Interviewer: The target is a phytocyanin domain-containing protein from Oryzinae, possibly a single domain of it.

Target sequence: MGVMGWPNYKPFRAGDVLLFKYKAGQHNVVVMRDPVAYSLCRQFPPNATTYSSGDDRVTLAHGMTFFLCNVSDHCTNGMMMVVTAS

Starting nanobody: QVQLVESGGGLVQAGGSLRLSCTASGRTSSIFYVAWFRQAPGKERDRVSAINLQIGSPWYHDSVKGRFTISRDNAKNTVYLQMNSLKPEDTAVYYCAAEALSDLVVLFEYEYWGQGTQVTVSS

Structure prediction before any mutation:
């Protein structure tokens, strides 16, 4: 039944903007809609977008959007998340 | 904001076990990733284990694989590190750290840290 913090997740809406902040060069943000590629931490289909500026803005579409860091072993270390927007 | 408090450290003989707890309070619903770090005297702080709270997927550094297990209790806002078959080289201060999604901002650097709990493994 839910994870720590899971039942209290703030609802997301299409059009909301996620801001990813990090030191450039240490991470990136790969954005995709493909759950299989996401689950495998893989090189990504043509519709995946990669950001690396350290201050990335991603507008949410309706439905699920998948985010991961593909630097080094960060994705396999669990640096990934999924967001659902209505 | 989030506060993290570690507990469960102590002195144990080699081959023994301890369970560390990391209890979160405050805006805990924003936490999506929790990690345990350790720092031995004169050494850099190293990540030991982590858990992605959205999917429950654990990660372990090779030096602790098979001996340490990370888990969570959602009702208590607590992440545990079960440490079995302890070795003297596991001696360190253990810290929990968390990443959070706050007001549509995702930080890839651990924003919240506990005070640490000492683990000492004697031979």
């Amino acid at each position: 039944m839910g994870v720590m913090g899971w039942p209290n997740y703030k609802p997301f809406r299409a059009g909301d903007v996620l801001l990813f902040k990090y030191k450039a060069g240490q991470h990136n943000v790969v954005v995709m809609r493909d759950p299989v590629a996401y689950s495998l931490c893989r090189q990504f289909p043509p519709n995946a977008t990669t950001y690396s500026s350290g201050d990335d803005r991603v507008t949410l579409a309706h439905g699920m959007t998948f985010f991961l860091c593909n630097v080094s072993d960060h994705c396999t270390n669990g640096m990934m998340m999924v967001v659902t927007a209505s | 904001q989030v506060q993290l408090v570690e507990s469960g450290g102590g002195l144990v003989q080699a081959g023994g076990s301890l369970r560390l707890s990391c209890t979160a309070s405050g805006r805990t619903s924003s936490i999506f990733y929790v990690a345990w770090f350790r720092q031995a005297p004169g050494k850099e702080r190293d990540r030991v284990s982590a858990i992605n709270l959205q999917i429950g997927s654990p990660w372990y550094h090779d030096s602790v694989k098979g001996r340490f297990t990370i888990s969570r209790d959602n009702a208590k806002n607590t992440v545990y590190l079960q440490m079995n078959s302890l070795k003297p080289e596991d001696t360190a201060v253990y810290y929990c750290a968390a990443e959070a999604l706050s007001d549509l901002v995702v930080l890839f650097e651990y924003e919240y840290w506990g005070q640490g709990t000492q683990v000492t493994v004697s031979s």

Designer: Every structure, and every gain, loss or tie described here, is a computational estimate rather than a measurement.

Interviewer: With each chain numbered sequentially, the first candidate is L104→R in the binder's CDR3. How does it fare?

Designer: It ranks about level with the starting design, which remains the reference, our best design so far. The start has no reliably predicted pose, whereas R104 makes a backbone-to-backbone hydrogen bond with target L19. That bond does not involve the arginine side chain, so it says little about charge here.

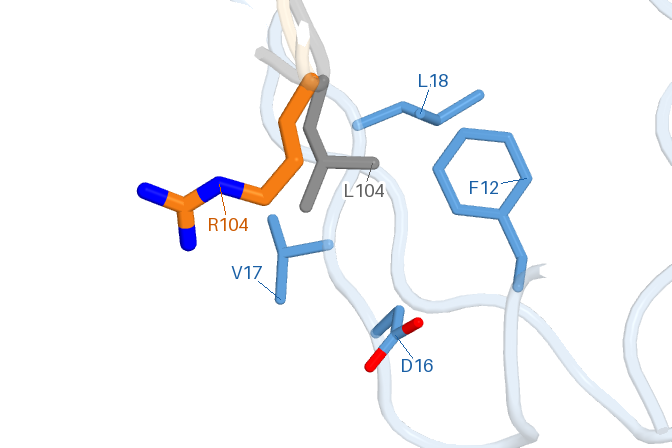
L104→R near target F12, D16, V17 and L18, with the old side chain gray, the new one orange and target residues blue. These views use one predicted model apiece and draw its polar contacts as dashes; only those that persist from model to model count as bonds in the text.

Interviewer: What about L53→V in CDR2?

Designer: The ranking is essentially unchanged, and leucine stays. Neither version can be placed on the target with confidence, so there are no contacts by which to judge the shorter side chain.

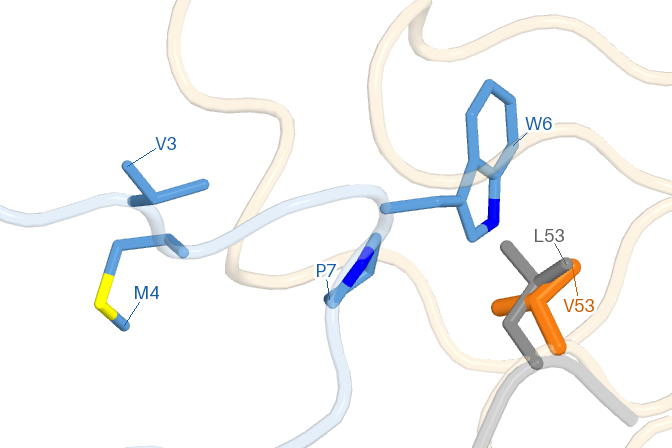
L53→V with target V3, M4, W6 and P7.

Interviewer: And Y33→N in CDR1?

Designer: That scores above the reference and replaces it. With tyrosine the pose is uncertain, but N33 hydrogen-bonds to the backbone of target N77 and rests against target G78. Glycine leaves the main chain accessible, and a compact amide probably fits against it more easily than a bulky ring.

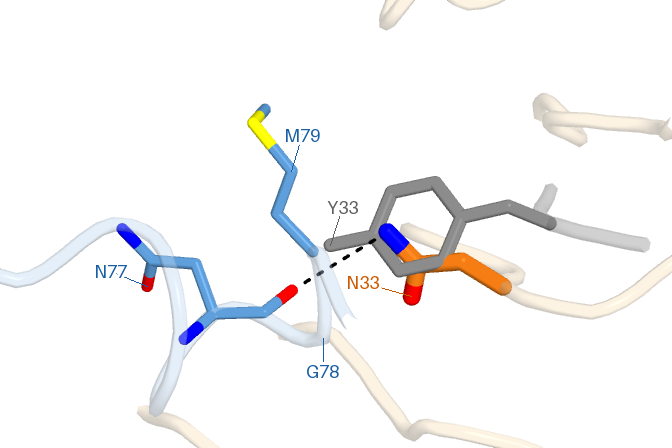
Y33→N beside target N77, G78 and M79.

Interviewer: How does V105→W in CDR3 compare?

Designer: It ranks lower, so valine is retained. V105 lies against target L19 and K21, and with tryptophan the complex has no dependable pose. Valine's small, branched side chain suits an extended chain beside a target strand, and the indole may be too large there.

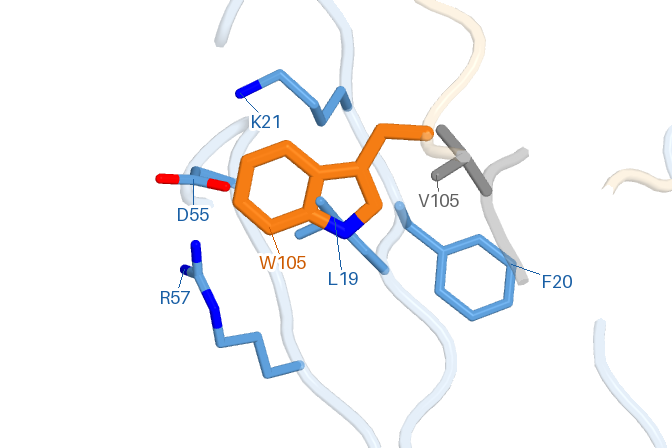
V105→W laid onto the earlier design's pose, near target L19, F20 and K21.

Interviewer: Back in CDR1, what does N33→E do?

Designer: This candidate scores below the reference, and N33 stays. The hydrogen bond to target N77 and the contact with G78 give way to an uncertain pose. Glutamate is longer and charged, and cannot donate a hydrogen bond as an amide can, any of which might matter against this backbone.

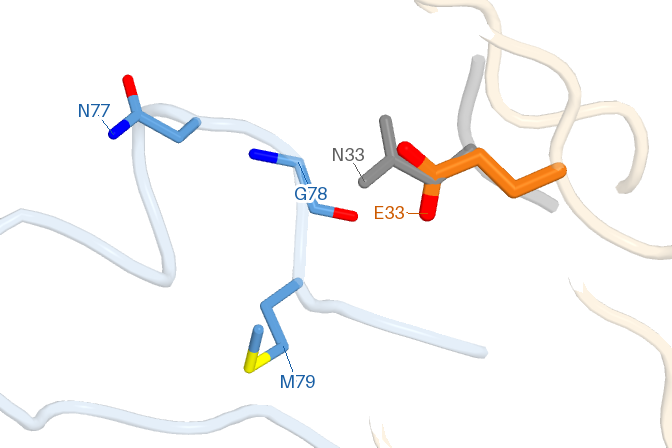
N33→E with target N77, G78 and M79.

Interviewer: Suppose F32→M in CDR1 comes with W59→F in CDR2?

Designer: The pair ranks lower and is dropped. In the reference, F32 touches target M81, while W59 lies against target T76 and N77 and hydrogen-bonds to the latter. The candidate has no convincing placement. Position 32 loses its ring, and position 59 loses both surface and a hydrogen-bond donor, but their effects cannot be separated.

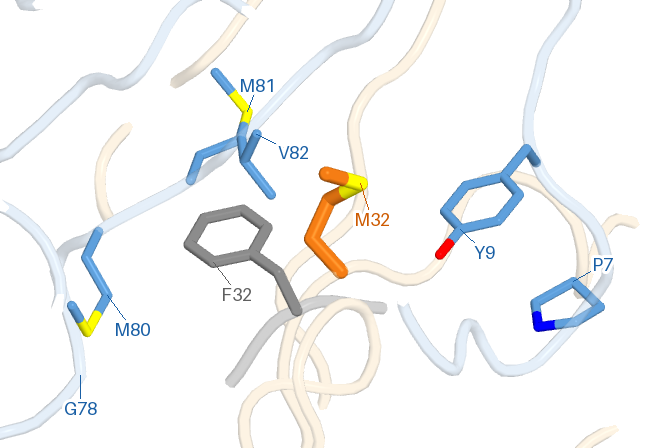
F32→M among target P7, Y9, M80 and M81.

Interviewer: What happens with E109→D in CDR3?

Designer: It ranks higher and becomes the reference. E109 has no consistent partner, whereas D109 sits against target Y22 and hydrogen-bonds to target H27 and the backbone of K23. The charge is the same, so the shorter reach may position the carboxylate better. The gain comes even though binder S29, Q54 and L101 lose their packing against target N8, V82 and M81, respectively.

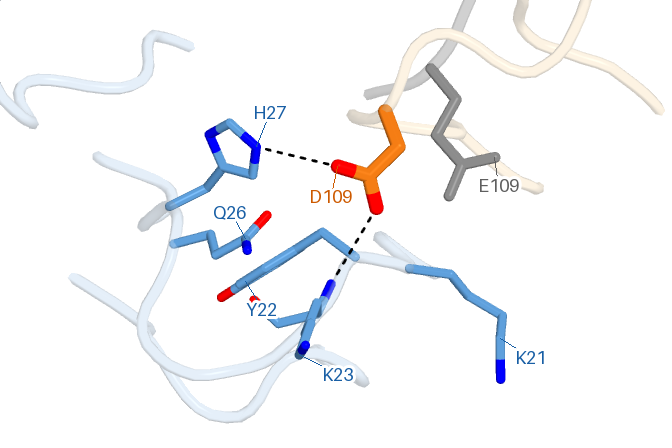
E109→D near target Y22, K23 and H27.

Interviewer: How about S29→Y in CDR1 together with Q54→L in CDR2?

Designer: They score far below the reference, and neither is kept. S29 only grazes the target loop from W6 to Y9, while Q54 contacts target M81 and hydrogen-bonds to the backbone of V82. After the substitutions, no trustworthy pose emerges. Leucine's side chain cannot make that bond, and tyrosine may crowd the loop, so either could be responsible.

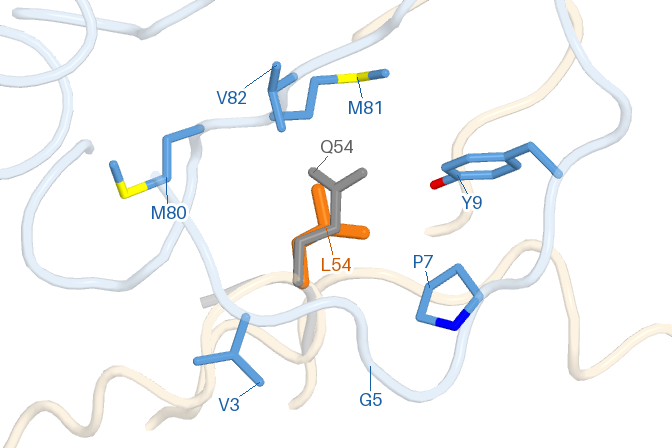
Q54→L laid onto the earlier design's pose, with target P7, M81 and V82.

Interviewer: And two arginines in CDR2, I55→R and W59→R?

Designer: The result is roughly a tie, so the reference stands. R55 keeps isoleucine's contact with target M80 and reaches S39, bonding to its backbone. R59 covers target T76 and N77 as tryptophan does, adding a bond to the T76 backbone. Elsewhere, binder N33 bonds to the backbone of target G78, and binder L101 regains target M81. Arginine's long stem seems able to stand in for the old packing, but the added contacts bring no clear benefit.

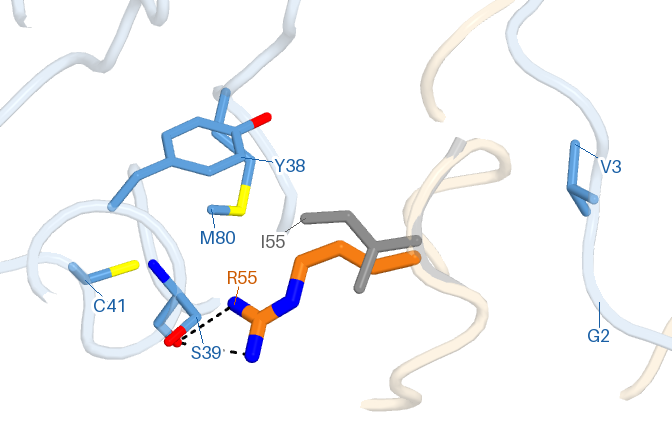
I55→R beside target Y38, S39 and M80.

Interviewer: What comes of N33→S in CDR1 plus V106→P in CDR3?

Designer: That candidate ranks far lower and is set aside. The reference has N33 against target N77 and G78, and V106 pairing its backbone with target L19 and K21 while touching F20 and M81. The candidate lacks a reliable pose. Proline has no backbone NH and would plausibly break this strand-like pairing, though the shorter serine may contribute too.

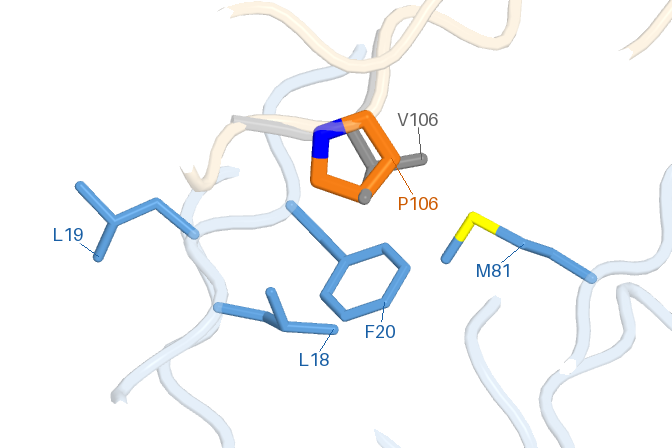
V106→P with target L18, L19, F20 and M81.

Interviewer: Where does L101→H in CDR3 land?

Designer: Far below the reference, so leucine stays. L101 nestles against target Y9 and F12, whereas histidine contacts target K10 instead. Binder I31 and V34 pick up contacts with target W6, which do not compensate. The likely reading is that this aromatic patch prefers a nonpolar side chain to a polar ring.

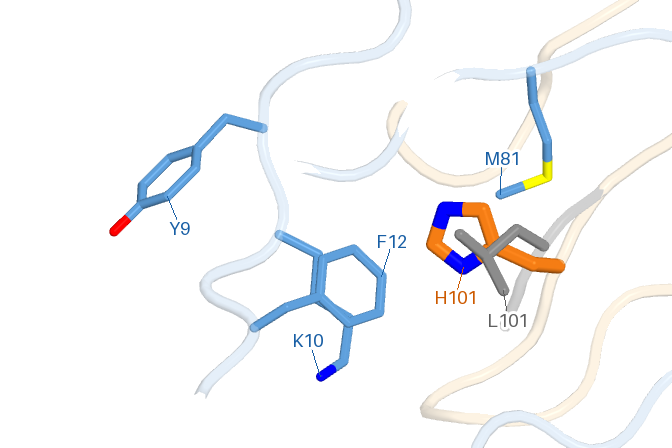
L101→H near target Y9, K10, F12 and M81.

Interviewer: What about S102→D and L104→M, both in CDR3?

Designer: Together they score above the reference, and both carry forward. Position 102 has no stable target contact as either residue. M104 preserves leucine's contacts with target F12 and L18 and its backbone bond with L19, and also reaches K10 and D16. Binder D103 gains a salt bridge to target K10, binder I31 meets target W6, and binder N33 bonds to the backbone of target G78. Flexible methionine may fit this surface better, or aspartate may adjust the loop, but neither substitution is tested alone.

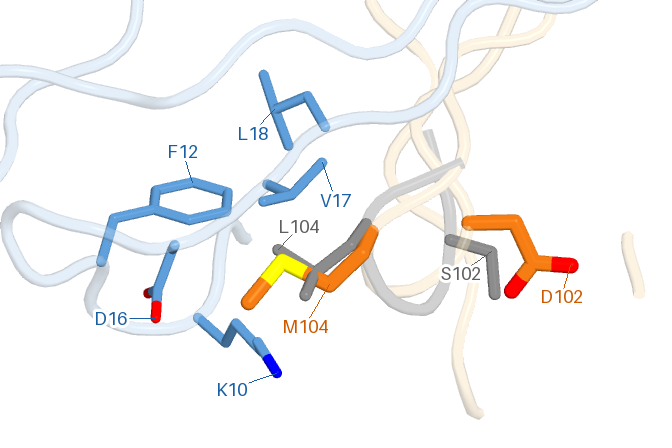
L104→M and S102→D with target K10, F12, D16 and L18.

Interviewer: Returning to position 109 in CDR3, how does D109→P do?

Designer: It ranks higher and is the new reference. Aspartate's packing against target Y22 and its hydrogen bonds to K23 and H27 disappear, and proline only brushes target H27 and M79. The pose shifts: binder T28 bonds to the backbone of target G2, binder S29 meets target G2 and Y9, and binder A24, I31 and L53 leave target W6. The local contacts do not explain the gain. Proline may favor a useful loop shape, and a carboxylate here appears dispensable.

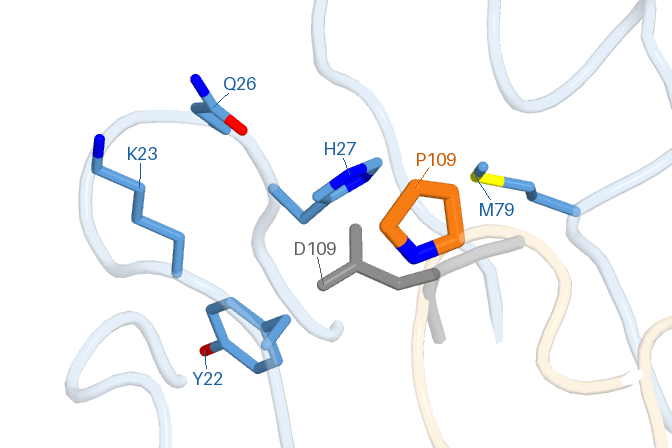
D109→P beside target Y22, K23, H27 and M79.

Interviewer: And its neighbor, F108→E?

Designer: That scores far below the reference, and phenylalanine is kept. F108 fits among target F20, Y22, H27 and M79. Glutamate retains the backbone pairing with target K21 and bonds to the K23 backbone, but of that cluster it touches only Y22. Binder P109 and Y110 now meet target M79, while binder L101 loses target L18 and binder L107 loses target K21. Backbone pairing apparently cannot make up for putting a charge where the ring sits.

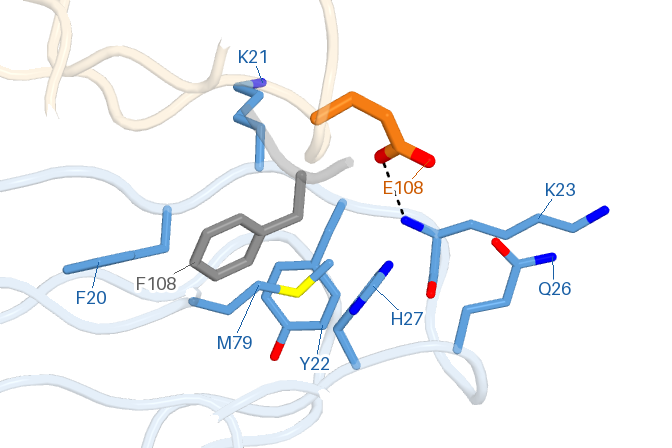
F108→E among target F20, Y22, K23, H27 and M79.

Interviewer: What does F32→Y in CDR1 change?

Designer: It ranks about the same, so F32 remains. Either ring lies against target M80 and M81, suggesting that the hydroxyl is tolerated without adding much. Elsewhere, binder P109 and Y110 take over from E99 and F108 against target M79, and F108 reaches target V29.

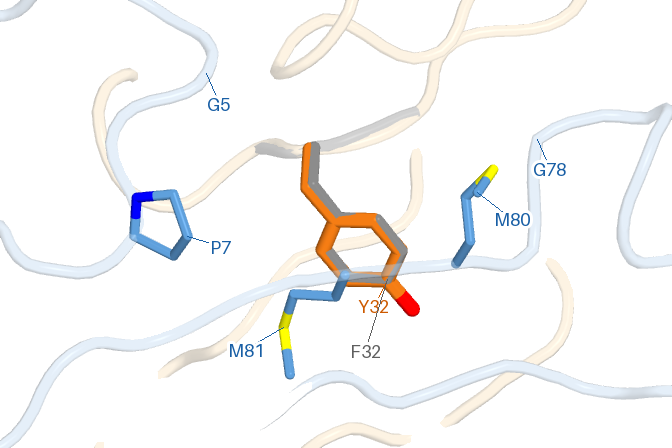
F32→Y near target P7, M80 and M81.

Interviewer: How do V106→Q and F108→I in CDR3 fare together?

Designer: They rank far lower and are discarded. V106 pairs its backbone with target L19 and K21, and F108 with K21. Q106 merely rests against those residues, leaving target F20 and M81, while I108 leaves the aromatic cluster and hardly reaches K21. Binder V105 and L107 now bond to the target L19 backbone, which suggests that the pairing has slipped out of register. Binder S29, L101 and M104 also lose target Y9, M81 and F12, respectively. Neither substitution can be singled out.

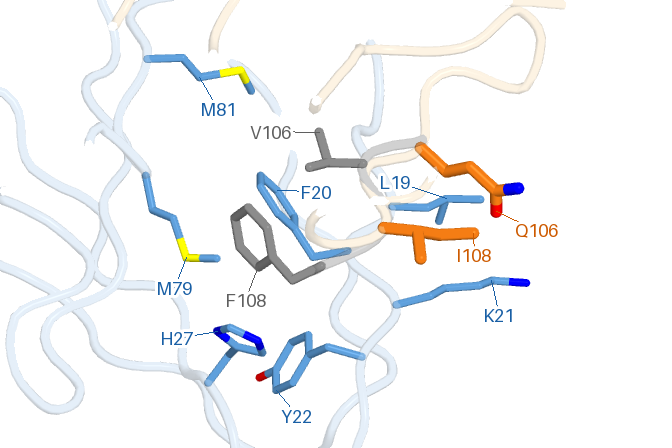
F108→I and V106→Q with target L19, F20, K21, Y22 and M81.

Interviewer: What about N52→S with L53→Q in CDR2?

Designer: The pair scores far below the reference, which stays as it is. N52 hydrogen-bonds to the backbone of target G78 and M80, and L53 leans on target M4 and G5. With both replaced, the pose becomes uncertain. Serine may be too short for those bonds, and glutamine too polar beside methionine, though their separate shares are unknown.

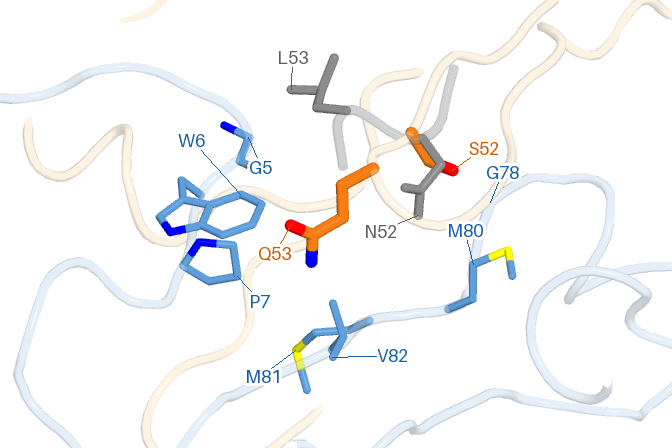
L53→Q and N52→S laid onto the earlier design's pose, near target G5, G78 and M80.

Interviewer: Which design is best overall?

Designer: The one carrying Y33→N, S102→D, L104→M and E109→P, reached by way of aspartate. It ranks far higher than the start, and its interface is confidently predicted.

Its sequence: QVQLVESGGGLVQAGGSLRLSCTASGRTSSIFNVAWFRQAPGKERDRVSAINLQIGSPWYHDSVKGRFTISRDNAKNTVYLQMNSLKPEDTAVYYCAAEALDDMVVLFPYEYWGQGTQVTVSS

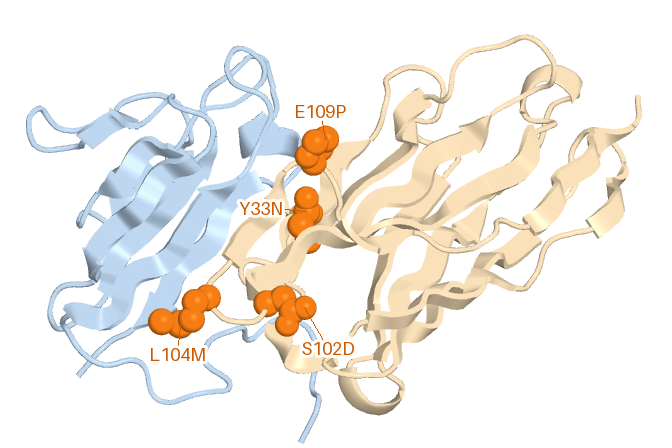
The whole final complex, with the target pale blue, the binder pale orange and side chains that differ from the start as orange spheres.

Interviewer: So what does this target want from a binder?

Designer: The predictions favor a CDR3 that runs alongside the target strand, with binder positions 104, 106 and 108 pairing with the backbone at target L19 and K21. Nonpolar side chains support that pairing: leucine at 101 and methionine at 104 near target F12 and L18, compact valines at 105 and 106, and phenylalanine at 108 among target F20, Y22, H27 and M79. At binder 109, proline ranks highest of the residues tried despite little contact.

On the binder's other loops, they favor asparagines at 33 and 52 against the target backbone from N77 to M80, and phenylalanine or tyrosine at 32 against target M80 and M81. Binder L53 covers target M4, and binder Q54 bonds to target V82. Binder positions 55 and 59 tolerate arginine together.

They disfavor histidine at binder 101, tryptophan at 105, glutamate at 108, and tyrosine or glutamate at 33. Proline or glutamine at 106, isoleucine at 108 and losing the amides at 52 or 54 also look risky, although that evidence comes only from paired substitutions.